Reading an antibody interface with O58714, mutation by mutation

A glutamate on a helix of the target, the protein with UniProt accession O58714, sits cradled in hydrogen bonds from one loop of an antibody Fv. The site around it is largely acidic, with some basic and hydrophobic side chains mixed in. Every structure and outcome here is a computational prediction, and none comes from an experiment.

Target sequence: MRVDLNSDLGESFGRYKLGLDEEVMKYITSANVACGWHAGDPLVMRKTVRLAKENDVQVGAHPGYPDLMGFGRRYMKLTPEEARNYILYQVGALYAFAKAEGLELQHVKPHGALYNAMVKEEDLARAVIEGILDFDKDLILVTLSNSRVADIAEEMGLKVAHEVFADRAYNPDGTLVPRGRPGAVIEDKEEIAERVISMVKDGGIRAINGEWVDLKVDTICVHGDNPKAVEITSYIRKVLEEEGVKIVPMKEFI

Starting Fv: VH: EVQLLESGGGLVQPGGSLRLSCAASGFTFSSYAMHWVRQAPGKGLEWVSSISGRAGKTYYADSVKGRFTISRDNSKNTLYLQMNSLRAEDTAVYYCAKDLRFWPSGYFDYWGQGTTVTVSS VL: QAVLTQPASLSASPGASASLTCTLRSGINVGTYLIYWYQQKPGSPPQYLLRYKSDSDKQQGSGVPSRFSGSKDASANAGILLISGLQSEDEADYYCMIWHDSAWVFGGGTKLTVL

The predicted pose of the binder on its target:
Amino acid sequence: MRVDLNSDLGESFGRYKLGLDEEVMKYITSANVACGWHAGDPLVMRKTVRLAKENDVQVGAHPGYPDLMGFGRRYMKLTPEEARNYILYQVGALYAFAKAEGLELQHVKPHGALYNAMVKEEDLARAVIEGILDFDKDLILVTLSNSRVADIAEEMGLKVAHEVFADRAYNPDGTLVPRGRPGAVIEDKEEIAERVISMVKDGGIRAINGEWVDLKVDTICVHGDNPKAVEITSYIRKVLEEEGVKIVPMKEFI
Amino acid sequence: EVQLLESGGGLVQPGGSLRLSCAASGFTFSSYAMHWVRQAPGKGLEWVSSISGRAGKTYYADSVKGRFTISRDNSKNTLYLQMNSLRAEDTAVYYCAKDLRFWPSGYFDYWGQGTTVTVSS
Amino acid sequence: QAVLTQPASLSASPGASASLTCTLRSGINVGTYLIYWYQQKPGSPPQYLLRYKSDSDKQQGSGVPSRFSGSKDASANAGILLISGLQSEDEADYYCMIWHDSAWVFGGGTKLTVL
């Protein structure tokens, strides 16, 4: 059994510092680097790519809505042409810094509201996938496990990594329970770790209503926002290794 | 070969306590959830309690909640059921069952032979 | 009202088929549930047989003959265990089970007699 661990990084902007990138980089295999639209800037992007190189972590683009004020978490209606080219632009911008450090890009993981909107809107999903394919057909799209987006990506010839979230409750249909609802976020590190083990070994998890949800697990989203999040991430890695799960970049098995 | 051996059953008075054990062998104990299921004489199956592979999650039937505690010692390959405030309706054969999965599921693929608990004055 | 209701007994002839029902109480819908089935022979612990949610989401227990199968009758709000080609060793108690309200719930069981 093998999985990738991914985390959102490079989210500082100007004088604002977000996250503990140097600490979390020690425990992950794939870095989702903000592309300067929802967070990050050219100096942060270059620094984050270099940090990933130093830690032997694969680099991917983390493109989002052009919404710095809302951290890309507010829905924005885009035409298919806008979505396609917004993705192409942001992936290309991050690639410039990866190339400057002698690296290639592994993957693209859409950020925040864009990630969630793609699950619900097939035309948006197709446009985003087209933007990725315009750049490089060998990139891997990271998207919600067993989602319609994953199916569309396969139909269009784009590699996909199925992503799961151990700290989020699931609906029976495989979508995430919205933050702010009772029980939507799991905070206990032992419960989070056991959920991760179940997702990998059992191929699923019990939804908030008690139904079993089957999950394909290629990558697990982990956090580095604060010291507790880094502790949980470290613990997830430790318990997966104790269970005999190989933690390797997604490109090694996708 | 998977083996589950329950012990610790016996005769106990109402209000008393008893601890059941289930010794496991033939599989990686910590990789699987475990269950207790009981069967009163001449009656059907009743699920009692479940525990995840690393004890991070437990579940209890309403009939035993607050009185029974499931636990496991993965270093000893042993599942436990601490039963307090016992009642006559707790009289049953208690089975230890292995889940096919790490998280408690409906796949109770191996069962022990059971241990008998009798609660009587 | 019991969450799951099974007939207390059922008789069928060798070589015939038996259809064992597991009815969910009103207010819960069989269509959204995984139905697990267990067999228990006299003097023995239960044995897992299979689970069924839909034709695309079902699983047979290890070593369980293909003549055991699951289905659902939506109009009766029931899970169904079908045993075809009945053999004398199929005489046993049969239990259905679901996950409901954070608990595993067994039905009352059906004693199958093979005459």

Numbering runs sequentially along each chain and follows no antibody scheme. Binder residues are marked VH or VL, and all others belong to the target. The glutamate is E194, and the loop around it is CDR-H2. CDR-H3 lies along the same helix, while VL meets the neighbouring strands. The starting Fv is the first running best.

1. Q: What does W to N at position 99 of VL do? A: Computed binding falls sharply, and the mutation is dropped. In CDR-L3, VL W99 rests against R206 and G210 and hydrogen-bonds to the G210 backbone. With asparagine, the Fv has no reliable predicted placement. A small amide can still donate a hydrogen bond, but it probably cannot replace the broad face of the indole ring.

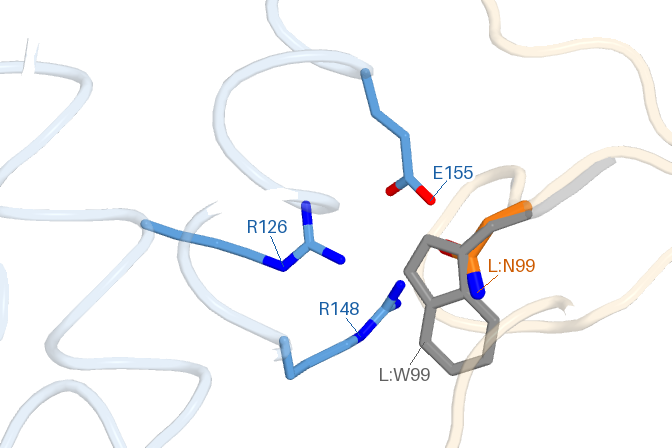
W to N at position 99 of VL, with the old binder laid onto the new pose, shows the old side chain in gray, the new in orange, and target R126, R148 and E155 in blue. Only one of the repeated predictions is pictured each time, with dashes for its possible hydrogen bonds; the text goes by what most predictions agree on, which may be fewer bonds.

2. Q: How does A to G at position 55 of VH fare? A: This candidate is expected to be a stronger binder and becomes the running best. Either residue at this CDR-H2 position hydrogen-bonds to E194 through its backbone, and the backbone bond from VH K57 to E194 is lost, so the contacts do not explain the gain. Glycine may let the loop turn with less strain.

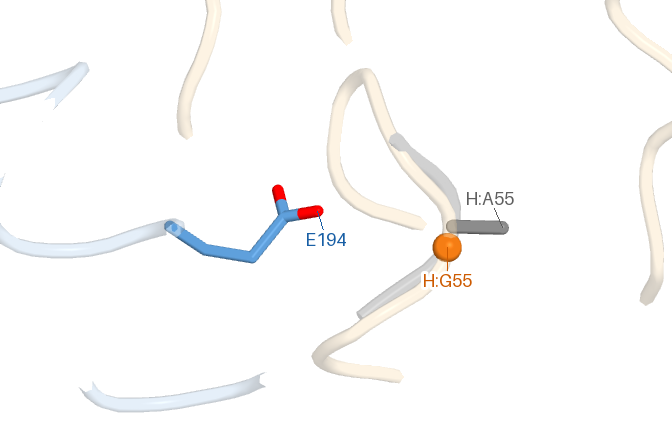
A to G at position 55 of VH is shown beside target E194.

3. Q: What about S to G at position 52 of VH, in the same loop? A: A much weaker binder is predicted, so serine stays. VH S52 hydrogen-bonds to E194, whereas the glycine candidate cannot be positioned with confidence. The likely cost is the hydroxyl, a compact donor well suited to a carboxylate.

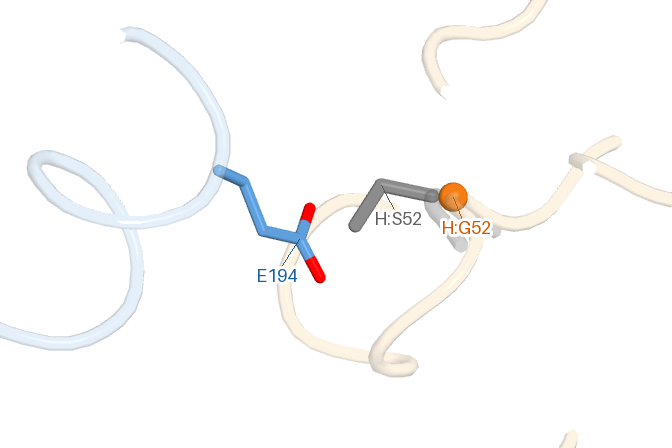
S to G at position 52 of VH appears with target E194.

4. Q: What follows from R to E at position 101 of VH? A: Computed binding goes far down, and the running best stands. VH R101, in CDR-H3, lies against D202 and W212, and the bound arrangement becomes uncertain once it is replaced. Glutamate would bring a negative charge near D202, which plausibly repels it.

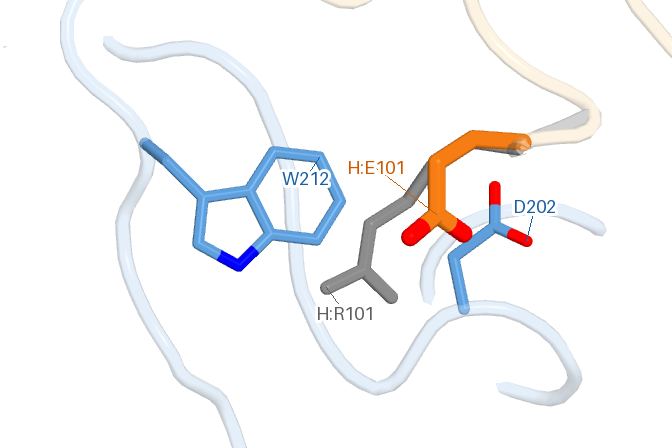
R to E at position 101 of VH is drawn with target D202 and W212.

5. Q: How does S to F at position 52 of VH compare? A: The candidate is expected to bind far more weakly and is set aside. No dependable model of the complex emerges. Phenylalanine cannot make serine's hydrogen bond to E194, and its ring may also crowd the loop.

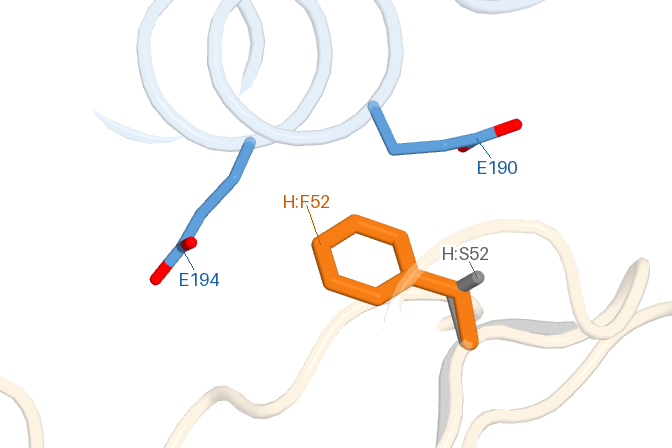
S to F at position 52 of VH is shown near target E190 and E194, with the old binder laid onto the new pose.

6. Q: And S to K at position 52 of VH? A: Predicted binding drops steeply, and serine is kept. Lysine could in principle turn the hydrogen bond with E194 into a salt bridge, but no trustworthy pose supports that. Its long side chain may carry the charge past the spot that the hydroxyl reaches.

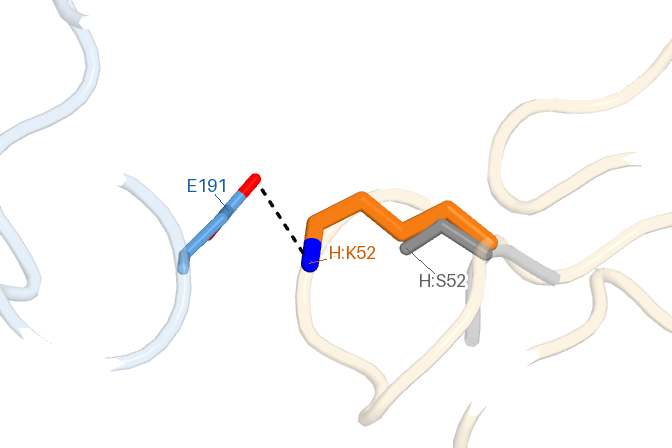
S to K at position 52 of VH is shown near target E191, with the old binder overlaid on the new pose.

7. Q: What happens with G to F at position 55 of VH? A: This is expected to be a much weaker binder, so glycine remains. VH G55 meets E194 through its backbone, while the contacts of phenylalanine cannot be assigned reliably. Glycine ranks above alanine and far above phenylalanine, which suggests a turn with little room or a backbone shape that suits glycine.

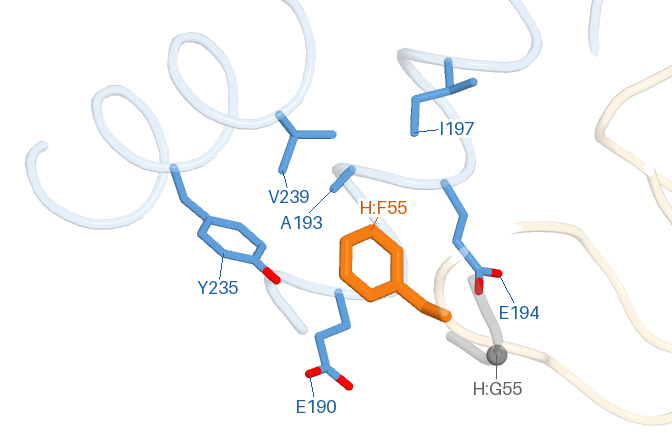
G to F at position 55 of VH appears among target E190, A193, E194, I197, Y235 and V239.

8. Q: What does F to Y at position 102 of VH do? A: Computed binding goes up, making this the running best. In CDR-H3, VH F102 presses against E194 and I197 and makes a backbone hydrogen bond to D202. Tyrosine keeps these, touches S198 and adds a hydrogen bond to E194. Nearby, VH R54 gives up its E194 contacts and settles against I197. The gain probably comes from adding a donor for the glutamate while preserving the ring's fit along the helix.

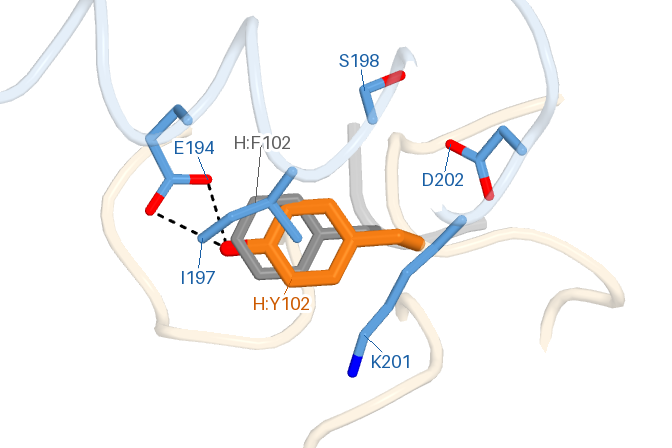
F to Y at position 102 of VH is drawn with target E194, I197, S198, K201 and D202.

9. Q: With VH Y102 in place, how does S to K at position 52 of VH fare? A: Once more, a far weaker binder is predicted, and the mutation is not kept. Serine's bond to E194 gives way to a complex too uncertain to interpret. The tyrosine's bond to that glutamate apparently does not make lysine tolerable here.

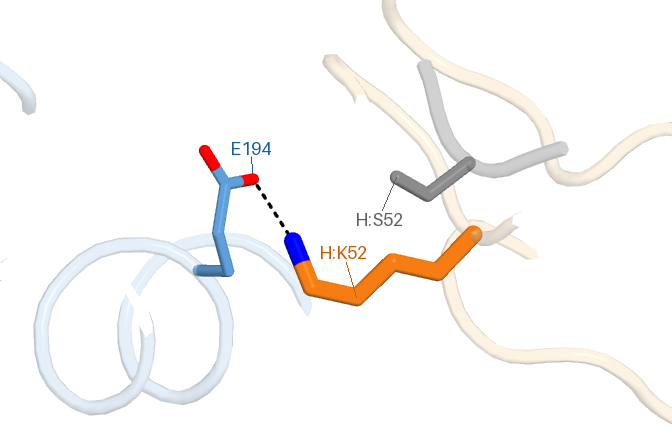
S to K at position 52 of VH is shown beside target E194.

10. Q: What comes of pairing S to D at position 31 with R to F at position 101, both in VH? A: Computed binding is about level, and neither mutation is carried forward. In CDR-H1, aspartate turns serine's hydrogen bond with K201 into a salt bridge, but also sits near the negative E243. VH F101 keeps arginine's contact with D202 and loses the one with W212. Elsewhere, VH K57 gains a salt bridge to E191, and VL W104 comes to rest on R206. Gains and losses may cancel, or each mutation may matter little.

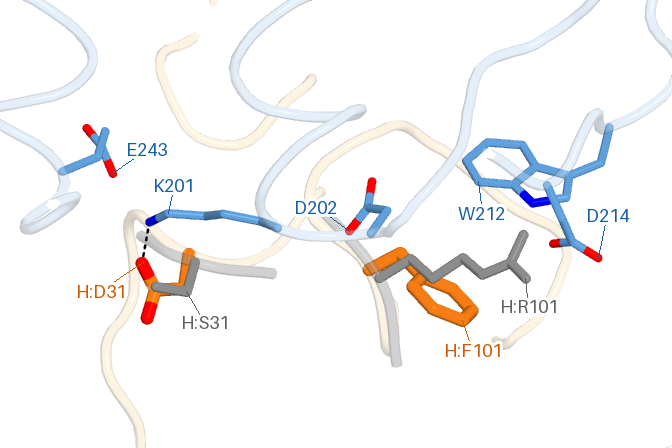
S to D at position 31 and R to F at position 101 of VH appear with target K201, D202, W212, D214 and E243.

11. Q: What is the effect of R to H at position 54 of VH? A: Modelled binding goes down by a wide margin, so arginine stays. From CDR-H2, VH R54 lies across I197 and V239 and forms salt bridges with E242 and E243. The histidine candidate finds no convincing fit. Being shorter and mostly uncharged, histidine probably cannot both cover the hydrophobic patch and pair with the acids.

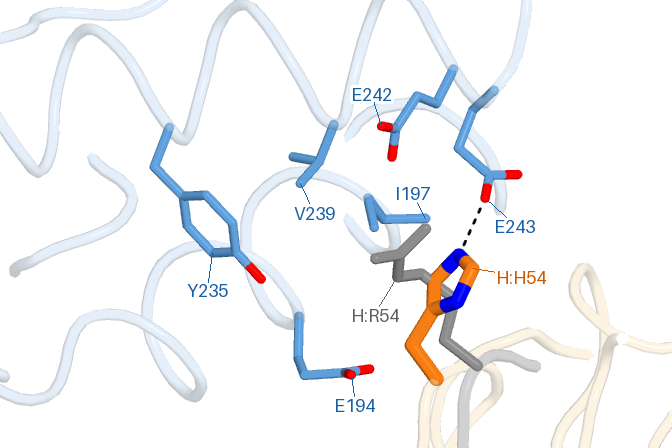
R to H at position 54 of VH is shown among target E194, I197, Y235, V239, E242 and E243.

12. Q: Where does S to W at position 52 of VH lead? A: It gives a much weaker predicted binder and leaves the running best unchanged. The hydroxyl that bonds to E194 is gone, and the Fv's placement is in doubt. Smaller, aromatic and positively charged replacements all fare poorly, so this position seems to need both small size and a hydrogen-bond donor.

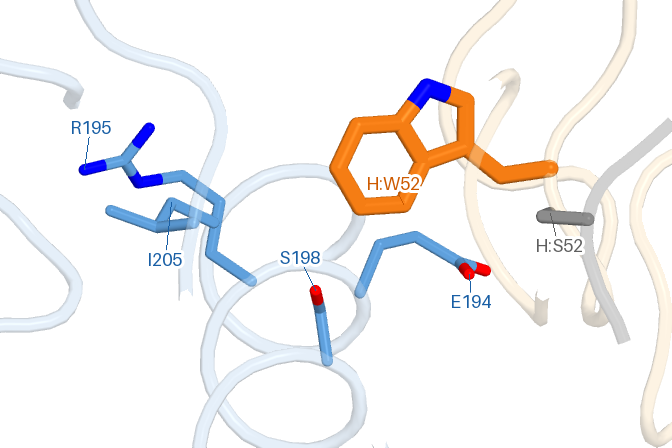
S to W at position 52 of VH is drawn with target E194, R195, S198 and I205.

13. Q: What about S to D at position 31 of VH together with L to E at position 34 of VL? A: The candidate is expected to be a much stronger binder, and both mutations enter the running best. VH D31 again trades a hydrogen bond to K201 for a salt bridge, with E243 close by. In CDR-L1, VL L34 has no consistent contact with the target, and VL E34 only grazes W212. The backbone bond from VH P104 to R206 disappears. These contacts do not readily explain so large a gain, and since neither mutation is tried alone, the credit belongs to the pair.

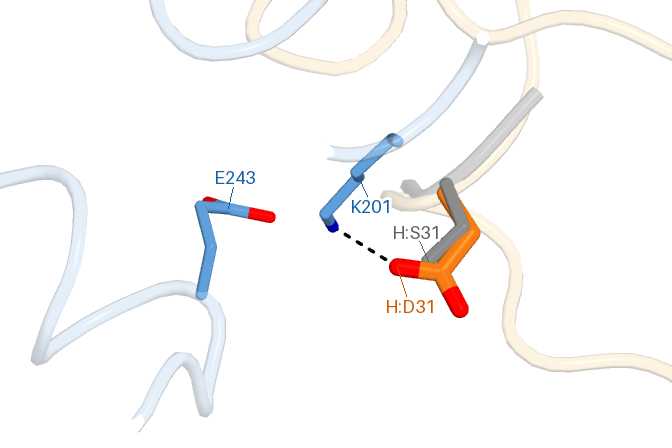
S to D at position 31 of VH appears with target K201 and E243.

14. Q: How does P to L at position 104 of VH fare? A: Computed binding goes down heavily, and proline is retained. VH P104, in CDR-H3, only brushes R206, whereas leucine hydrogen-bonds to it through the backbone. VH R54 gains salt bridges to E190 and E194, and VH K57 leans on E194. However, VH W103 loses its packing against W212, as does VL W99 against R206. Proline's rigidity may hold the loop so that these tryptophans sit well, which could outweigh the added polar contacts.

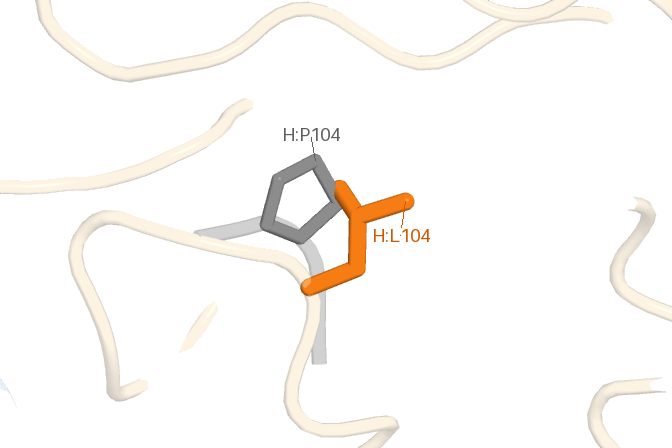
P to L at position 104 of VH is shown, with no target residue close enough to draw.

The best design overall is candidate 13, which is expected to be a far stronger binder than the starting Fv and has a confidently predicted interface. In VH it carries S to D at position 31, A to G at position 55 and F to Y at position 102. In VL it carries L to E at position 34.

Final Fv: VH: EVQLLESGGGLVQPGGSLRLSCAASGFTFSDYAMHWVRQAPGKGLEWVSSISGRGGKTYYADSVKGRFTISRDNSKNTLYLQMNSLRAEDTAVYYCAKDLRYWPSGYFDYWGQGTTVTVSS VL: QAVLTQPASLSASPGASASLTCTLRSGINVGTYEIYWYQQKPGSPPQYLLRYKSDSDKQQGSGVPSRFSGSKDASANAGILLISGLQSEDEADYYCMIWHDSAWVFGGGTKLTVL

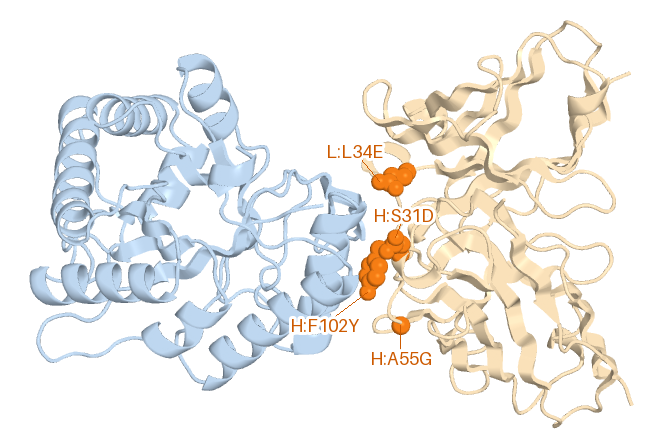
The whole final complex shows the target in pale blue and the binder in pale orange, with side chains that differ from the start as orange spheres.

Against this target, the predictions favor a binder that surrounds E194 with well-placed hydrogen-bond donors: the small hydroxyl of VH S52, the backbone of VH G56 and the phenol of VH Y102, with glycine at VH position 55. They favor a long, positive side chain at VH position 54, spanning I197 and V239 to reach E242 and E243. Broad aromatic rings supply much of the modelled packing, with VH Y102 and VH W103 along the helix and VL W99 over R206 and G210. VH D31, which faces K201, is favored in combination with VL E34.

The predictions argue against bulk at VH positions 52 and 55, loss of the VH S52 hydroxyl, histidine at VH position 54, an acid at VH position 101 beside D202, and a small amide in place of VL W99. They also prefer proline to leucine at VH position 104, where new polar contacts come with a loss of tryptophan packing.